Editing a minibinder against a Sphingobacterium DUF3826 protein

The target is a DUF3826 domain-containing protein from Sphingobacterium, and the sequence used here may be just one domain of it.

Target sequence: MFNNNQKGINYFMPMKRFALLMFLFLSVSMTFSQTEDAYWKTITDRSEKIVAKLALQDQAKQEKAVHIIRDQYYLLNACYSLRDLKIKENTDKSLKEQITQETLQETTNLNQAFVKRLKEVLTDPEVEAVKNGMTYNVYPNTVKAYQDMIPRLTKDEVHMIDSLLYEARDFAMQAESSEKKHAWFGKYKGKINNYLASHGYNLKEEGDKWAARLKK

The starting binder, a helical design of 68 residues: SLLDWLSENEDNLDGYSDVYVYVSMQFDGDDSDESQLEDIAELIRDEPEIFGLDDEEAEKIVEAIEEQ

Here is the predicted structure of the unmutated complex.
Amino acid sequence: MFNNNQKGINYFMPMKRFALLMFLFLSVSMTFSQTEDAYWKTITDRSEKIVAKLALQDQAKQEKAVHIIRDQYYLLNACYSLRDLKIKENTDKSLKEQITQETLQETTNLNQAFVKRLKEVLTDPEVEAVKNGMTYNVYPNTVKAYQDMIPRLTKDEVHMIDSLLYEARDFAMQAESSEKKHAWFGKYKGKINNYLASHGYNLKEEGDKWAARLKK
Amino acid sequence: SLLDWLSENEDNLDGYSDVYVYVSMQFDGDDSDESQLEDIAELIRDEPEIFGLDDEEAEKIVEAIEEQ
């Protein structure tokens, strides 16, 4: 009478319930793995698009540049993930400010090391192109846009605009998201607009004249 | 807002940068002036190459403007 205990064997956990629990566990585990793989693919593809625009002829140089940029995206994301773990719902305002400043210092250090690693492999113009590629080309496009909007800008005024947007790009390179990158440029455009207003430009009027020129 | 929509298209970075810059410089703050948005949509439809856009990209942005 060895295996005829159908009561004890059959009632501990119905096969449907056990299969459901195992399916749920496997589904959660697979989802975490697929999310990390998808992120790694996303930052790899992004880095490849940036490097492709450099038109490098040496494939080893191309692969090194891709890996440097990809690893920077990964390190920046890890830094911001650690910040989020430190900031909890009940964290007071003073401690949140301290953690935010420490995170900014850490991402600044990462960015400085990143640029140093790029310069070991790439020329200075190629490094500039990488920085532009990581920040949606907003710096050179905005410098051009101000000159298109106000053709009479002096050389000193163009230099100030260029310097401010160059600085904005450095912060945008280390920012956590597309939205945050654009927010850094928005902040510096505010500084530029105040500077130009203090120099007697009417930015609304110049913008309207610019739009009118484009319609032709 | 149109600026939010444009900035959320992270993976289409090159196609939308020039439009983002133009729109951000034409608006003062978080503005959605209907007349100005209509003018921008018309410009994008008529001259997408000014912004480095192909016809498909231009149509997507015009649709996004119409939804604002």

The site on the target is mostly helical. It offers nonpolar side chains such as Ala145, Met149, Trp210 and Leu214, polar ones such as Asn141 and His182, positive charges including Arg46, Lys189 and Lys215, and a loop bearing Tyr136. Every structure and every verdict on binding here comes from computation, not measurement. Each mutant is made from the current lead, the best design so far, and compared with it.

Under D39W, the interface is predicted to become weaker. Asp39, on the binder's third helix, forms a salt bridge with target Lys215. Tryptophan rests against that lysine and target Ala211 instead, and the nonpolar contact apparently does not repay the lost charge pairing.

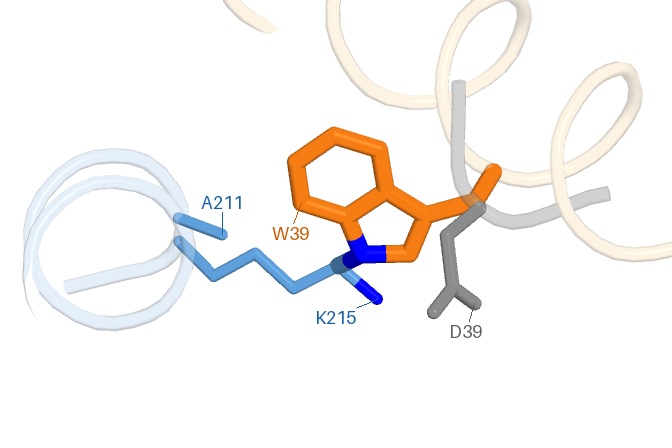
D39W beside target Ala211 and Lys215, with the old side chain gray, the new one orange and target residues blue. Throughout, dashed lines are the polar contacts of just the one model drawn; only those that persist from model to model count as bonds in the text.

The E10Y mutant is expected to associate with the target less readily than the current lead. Glu10, on the binder's first helix, lies against target Tyr136, and so does the new tyrosine. The partner is unchanged, so the contacts do not explain the decline.

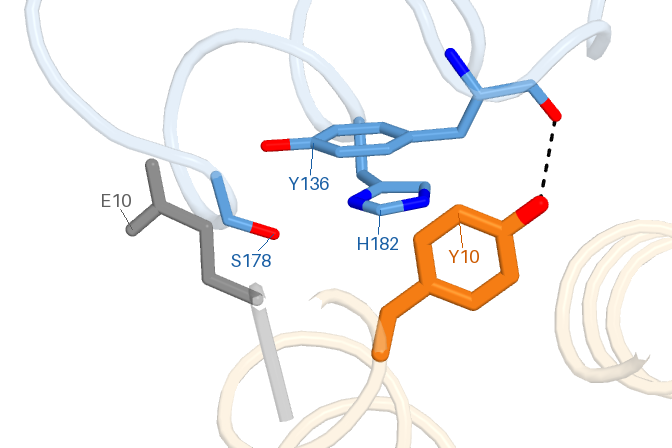
E10Y with target Tyr136, Ser178 and His182, the old binder superimposed on the new pose.

The mutant combining S17Y and D18Q should, by prediction, bind far less tightly. On the binder's second helix, Ser17 hydrogen-bonds to the backbone of target Tyr136, and both Ser17 and Asp18 hydrogen-bond to target Asn141. The mutant cannot be placed reliably on the target. Longer side chains may not fit this close polar network, though neither edit can be blamed alone.

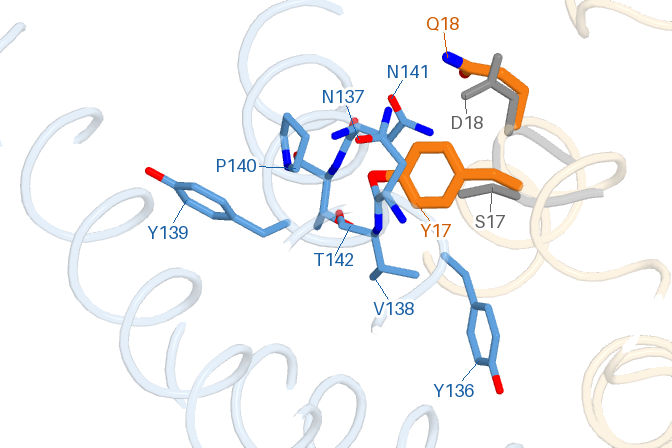
S17Y and D18Q laid onto the earlier design's pose, along target residues Tyr136 to Thr142.

If E10A is made, predicted binding improves. Like the glutamate it replaces, the binder's Ala10 touches target Tyr136. Since tyrosine fares worse here, a small side chain may suit the spot, and alanine's preference for helices may also steady the first helix. E10A is carried forward into the current lead.

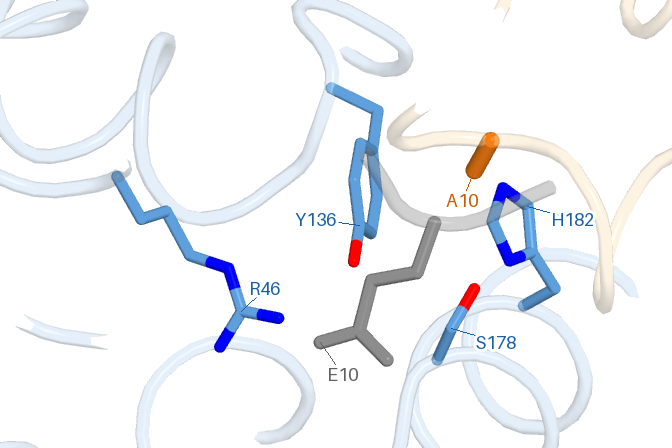
E10A with target Arg46, Tyr136, Ser178 and His182.

With Y22A, the modelled interface becomes much weaker. Tyr22, on the binder's second helix, lays its ring against target Trp210 and Leu214, whereas the alanine mutant has no dependable bound arrangement. A methyl group probably cannot cover this broad nonpolar patch.

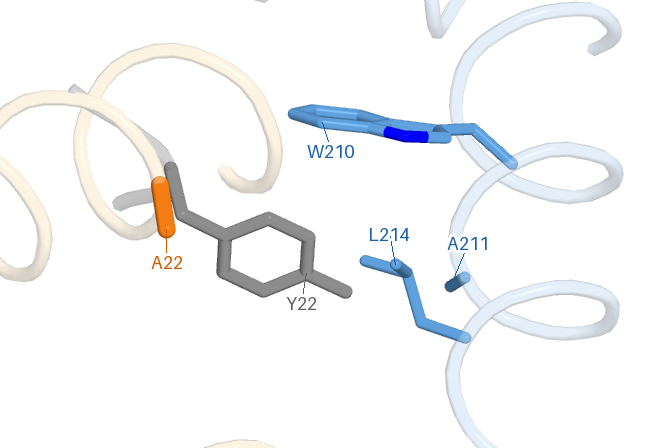
Y22A with target Trp210, Ala211 and Leu214.

Together, D11Q and D18H give a mutant predicted to associate less readily. Asp11, on the binder's first helix, forms a salt bridge with target Arg46, while glutamine leans on target Tyr136 instead. At binder position 18, histidine still touches target Asn141 but lacks the aspartate's hydrogen bond. Both edits trade a specific polar interaction for simple contact, and either could account for the loss.

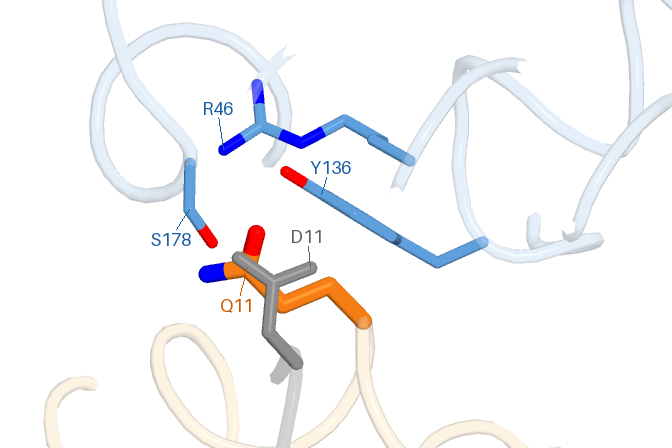
D11Q with target Arg46, Tyr136 and Ser178.

The Y20Q mutant is expected to bind much less tightly than the current lead. Tyr20, on the binder's second helix, spans target Val138 and His182, but glutamine reaches only the histidine. A broad, rigid ring plausibly fills this space better than a flexible amide side chain.

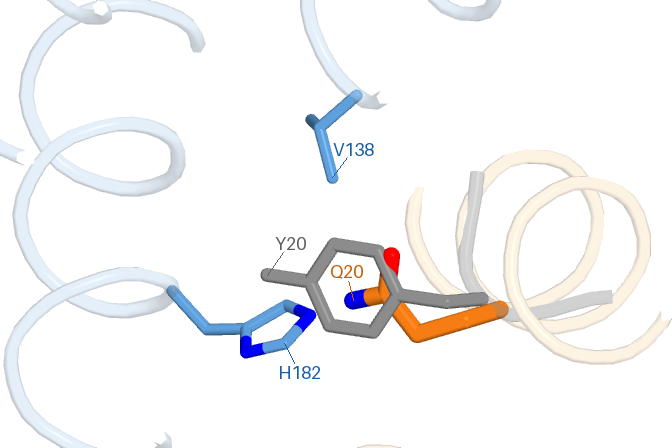
Y20Q with target Val138 and His182.

If M25F is made, computed binding is badly compromised. Met25, on the binder's second helix, sits in a pocket formed by target Ala145, Tyr146, Met149 and Trp210. Phenylalanine keeps these neighbors and adds target Thr142 and Lys189. Elsewhere, binder Ser24 gains a hydrogen bond to target Lys189 and binder Asp39 comes to rest on target Lys215, but the binder's Gln26 and Ile50 lose their holds on target Gly207 and Leu214, respectively. The rigid ring may be shifting the binder in its site, so a side chain that touches more can still fit worse.

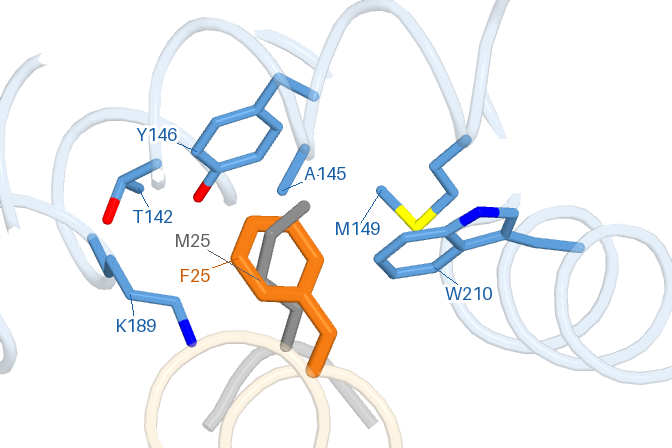
M25F among target Thr142, Ala145, Tyr146, Met149, Lys189 and Trp210.

Under S24Y, the interface is predicted to weaken sharply. Ser24, on the binder's second helix, touches target Lys189 and hydrogen-bonds to it through its own backbone. Tyrosine preserves this, meets target Gly186 and bonds to the backbone of target Phe185. These contacts do not explain the result, although the ring may be too bulky so near the target helix.

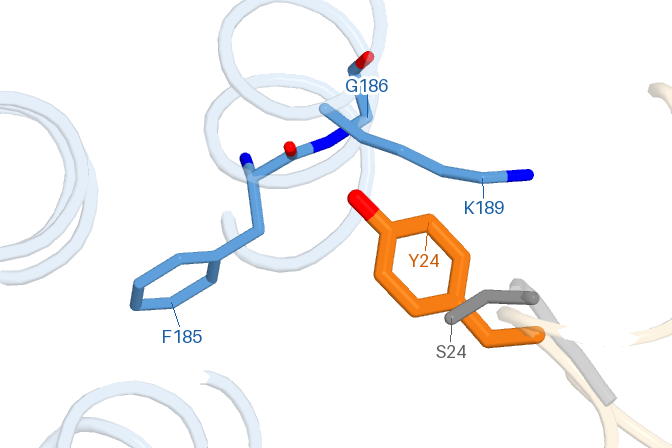
S24Y with target Phe185, Gly186 and Lys189.

The Q26F mutant is modelled as associating far less readily. Gln26, on the binder's second helix, lies against target Gly207 and hydrogen-bonds to its backbone. With phenylalanine, the binder's placement becomes uncertain. Glycine leaves the backbone accessible, which probably favors an amide over a ring unable to make that bond.

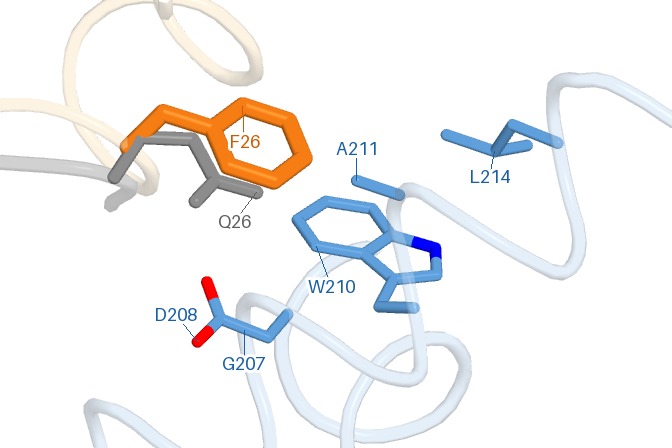
Q26F with target Gly207, Asp208, Trp210, Ala211 and Leu214.

The E47D mutant is predicted to bind about as well as the current lead. Glu47, in a binder loop, forms a salt bridge with target Lys216, while the shorter aspartate makes no lasting contact. A charge pair at the very end of the target chain seems to add little. The edit is not kept.

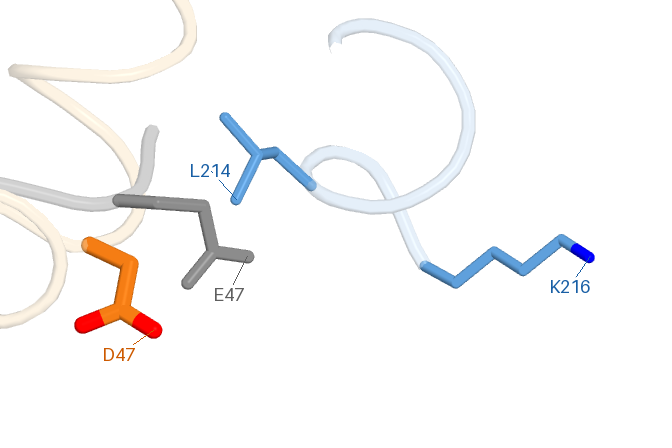
E47D with target Leu214 and Lys216.

If L43R is made, binding is expected to suffer greatly. Leu43, on the binder's third helix, rests on target Leu214 and Lys215. Arginine loses the leucine contact and brings its positive charge close to the lysine, so repulsion and lost nonpolar packing probably both contribute.

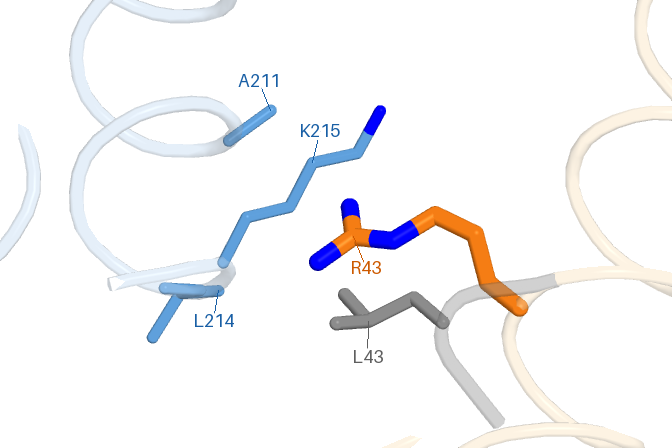
L43R with target Ala211, Leu214 and Lys215.

Under V21T and I50F, the computed interface becomes far weaker. Val21, on the binder's second helix, fits against target Asn141 and Thr142, and Ile50, in a binder loop, touches target Leu214. No trustworthy pose emerges for the mutant. Threonine adds a hydroxyl at a close contact and phenylalanine adds bulk, but their effects cannot be separated.

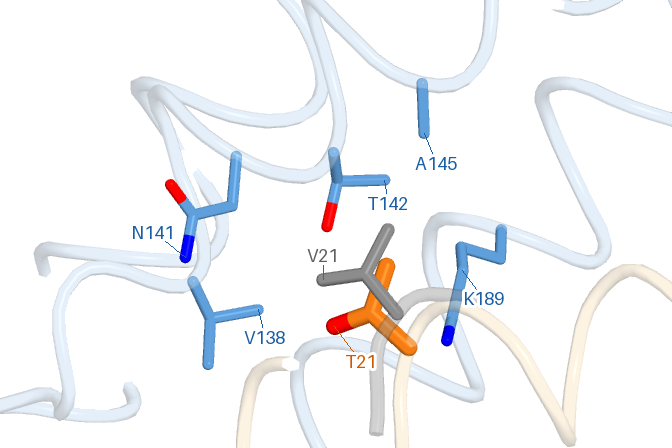
V21T with target Val138, Asn141, Thr142, Ala145 and Lys189.

The mutant carrying L43A and I50M is predicted to associate much less readily. The binder's Leu43 and Ile50 both meet target Leu214, and neither replacement stays in contact with the target. As with L43R, uncovering that leucine is a likely cost, though each edit's share is unknown.

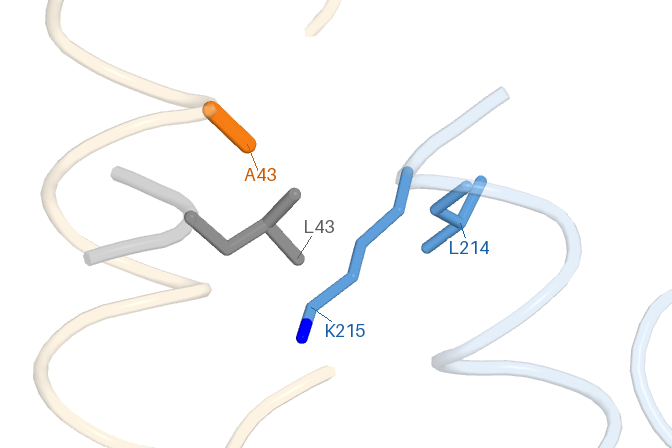
L43A with target Leu214 and Lys215.

The mutant with D11M and M25Q is expected to bind far less tightly. Binder position 11 loses the charge that pairs with target Arg46, and position 25 offers a polar amide to the largely nonpolar pocket by target Trp210. Either could be costly, but the modelled complex is too uncertain to show new contacts.

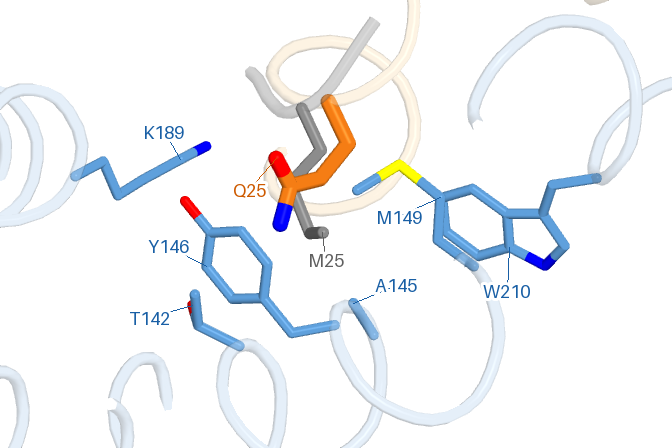
M25Q among target Thr142, Ala145, Tyr146, Met149, Lys189 and Trp210.

If Y16L and M25L are made together, predicted binding improves. Tyr16, on the binder's second helix, touches target Tyr136 and hydrogen-bonds to target His182, whereas Leu16 has no persistent partner on the target. Binder Leu25 retains target Ala145, Tyr146 and Trp210 and exchanges Met149 for Lys189. Binder Glu8 also comes against target Glu179, despite their like charges. Leucine may fill the pocket with less flexibility than methionine and less bulk than phenylalanine, or it may stabilize the helix at position 16. Neither edit is tested alone, and both pass into the current lead.

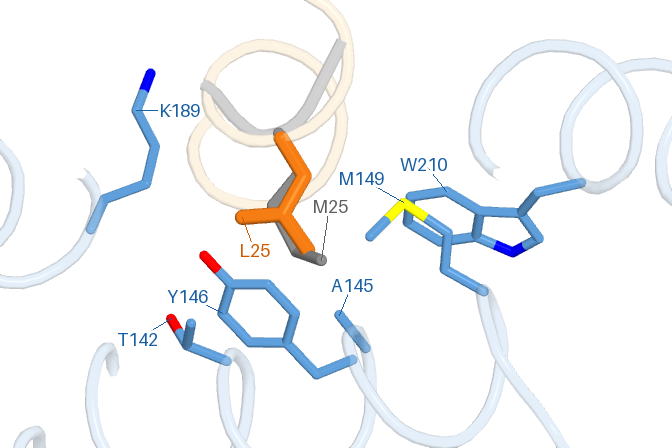
M25L among target Thr142, Ala145, Tyr146, Met149, Lys189 and Trp210.

Under L13S, the predicted interface stays about as strong. Neither leucine nor serine at this binder loop position steadily engages the target. Binder Asp14 gains a salt bridge with target Lys53 while binder Tyr20 slips off target Val138, changes that may offset each other or simply matter little. The edit is not kept.

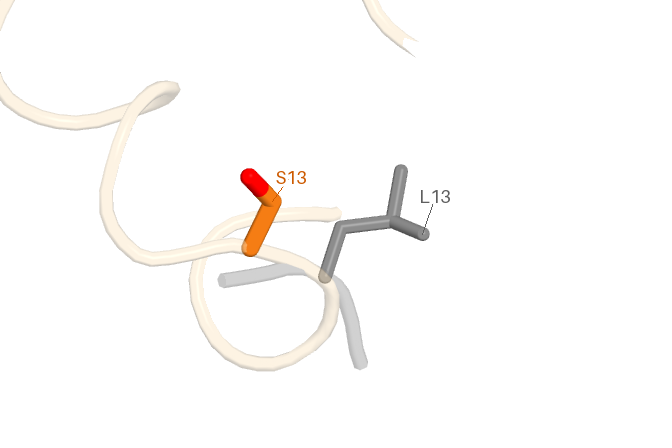
L13S, with no target residue near enough to be drawn.

The best design overall carries E10A, Y16L and M25L. Its interface is modelled with confidence, and it is predicted to bind far better than the starting binder.

Final sequence: SLLDWLSENADNLDGLSDVYVYVSLQFDGDDSDESQLEDIAELIRDEPEIFGLDDEEAEKIVEAIEEQ

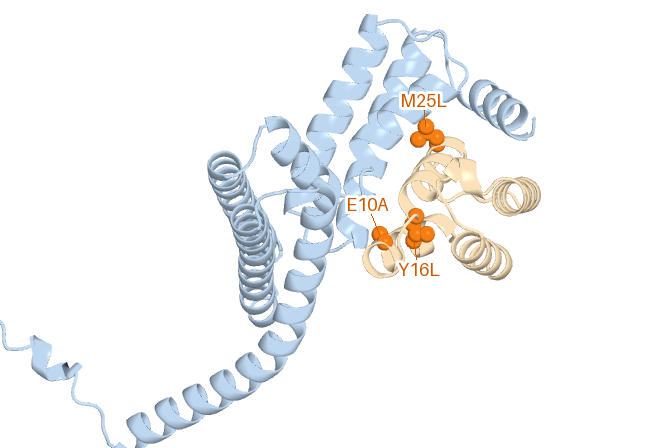
The whole final complex, with the target pale blue, the binder pale orange and side chains that differ from the start as orange spheres.

For this target, the predictions favor a binder whose second helix carries most of the interface. They favor an aromatic ring at binder position 20, against target His182, and another at position 22, against target Trp210 and Leu214. Binder position 25 appears to suit a medium-sized nonpolar side chain such as leucine, and position 43 a leucine that covers target Leu214. The binder's Val21 and Ile50 also look worth keeping, though the evidence comes only from paired edits.

Around that core, the predictions favor binder Gln26 bonding to the backbone of target Gly207 and a small alanine at binder position 10. Paired edits also support the binder's short polar Ser17 and Asp18 facing target Asn141, and its Asp11 facing target Arg46. Binder loop positions 13 and 47 tolerate the replacements tried. The changes to avoid, by prediction, are new aromatic bulk at binder positions 10, 24, 25, 26 and 39, loss of the rings at 20 and 22, and a positive charge beside target Lys215.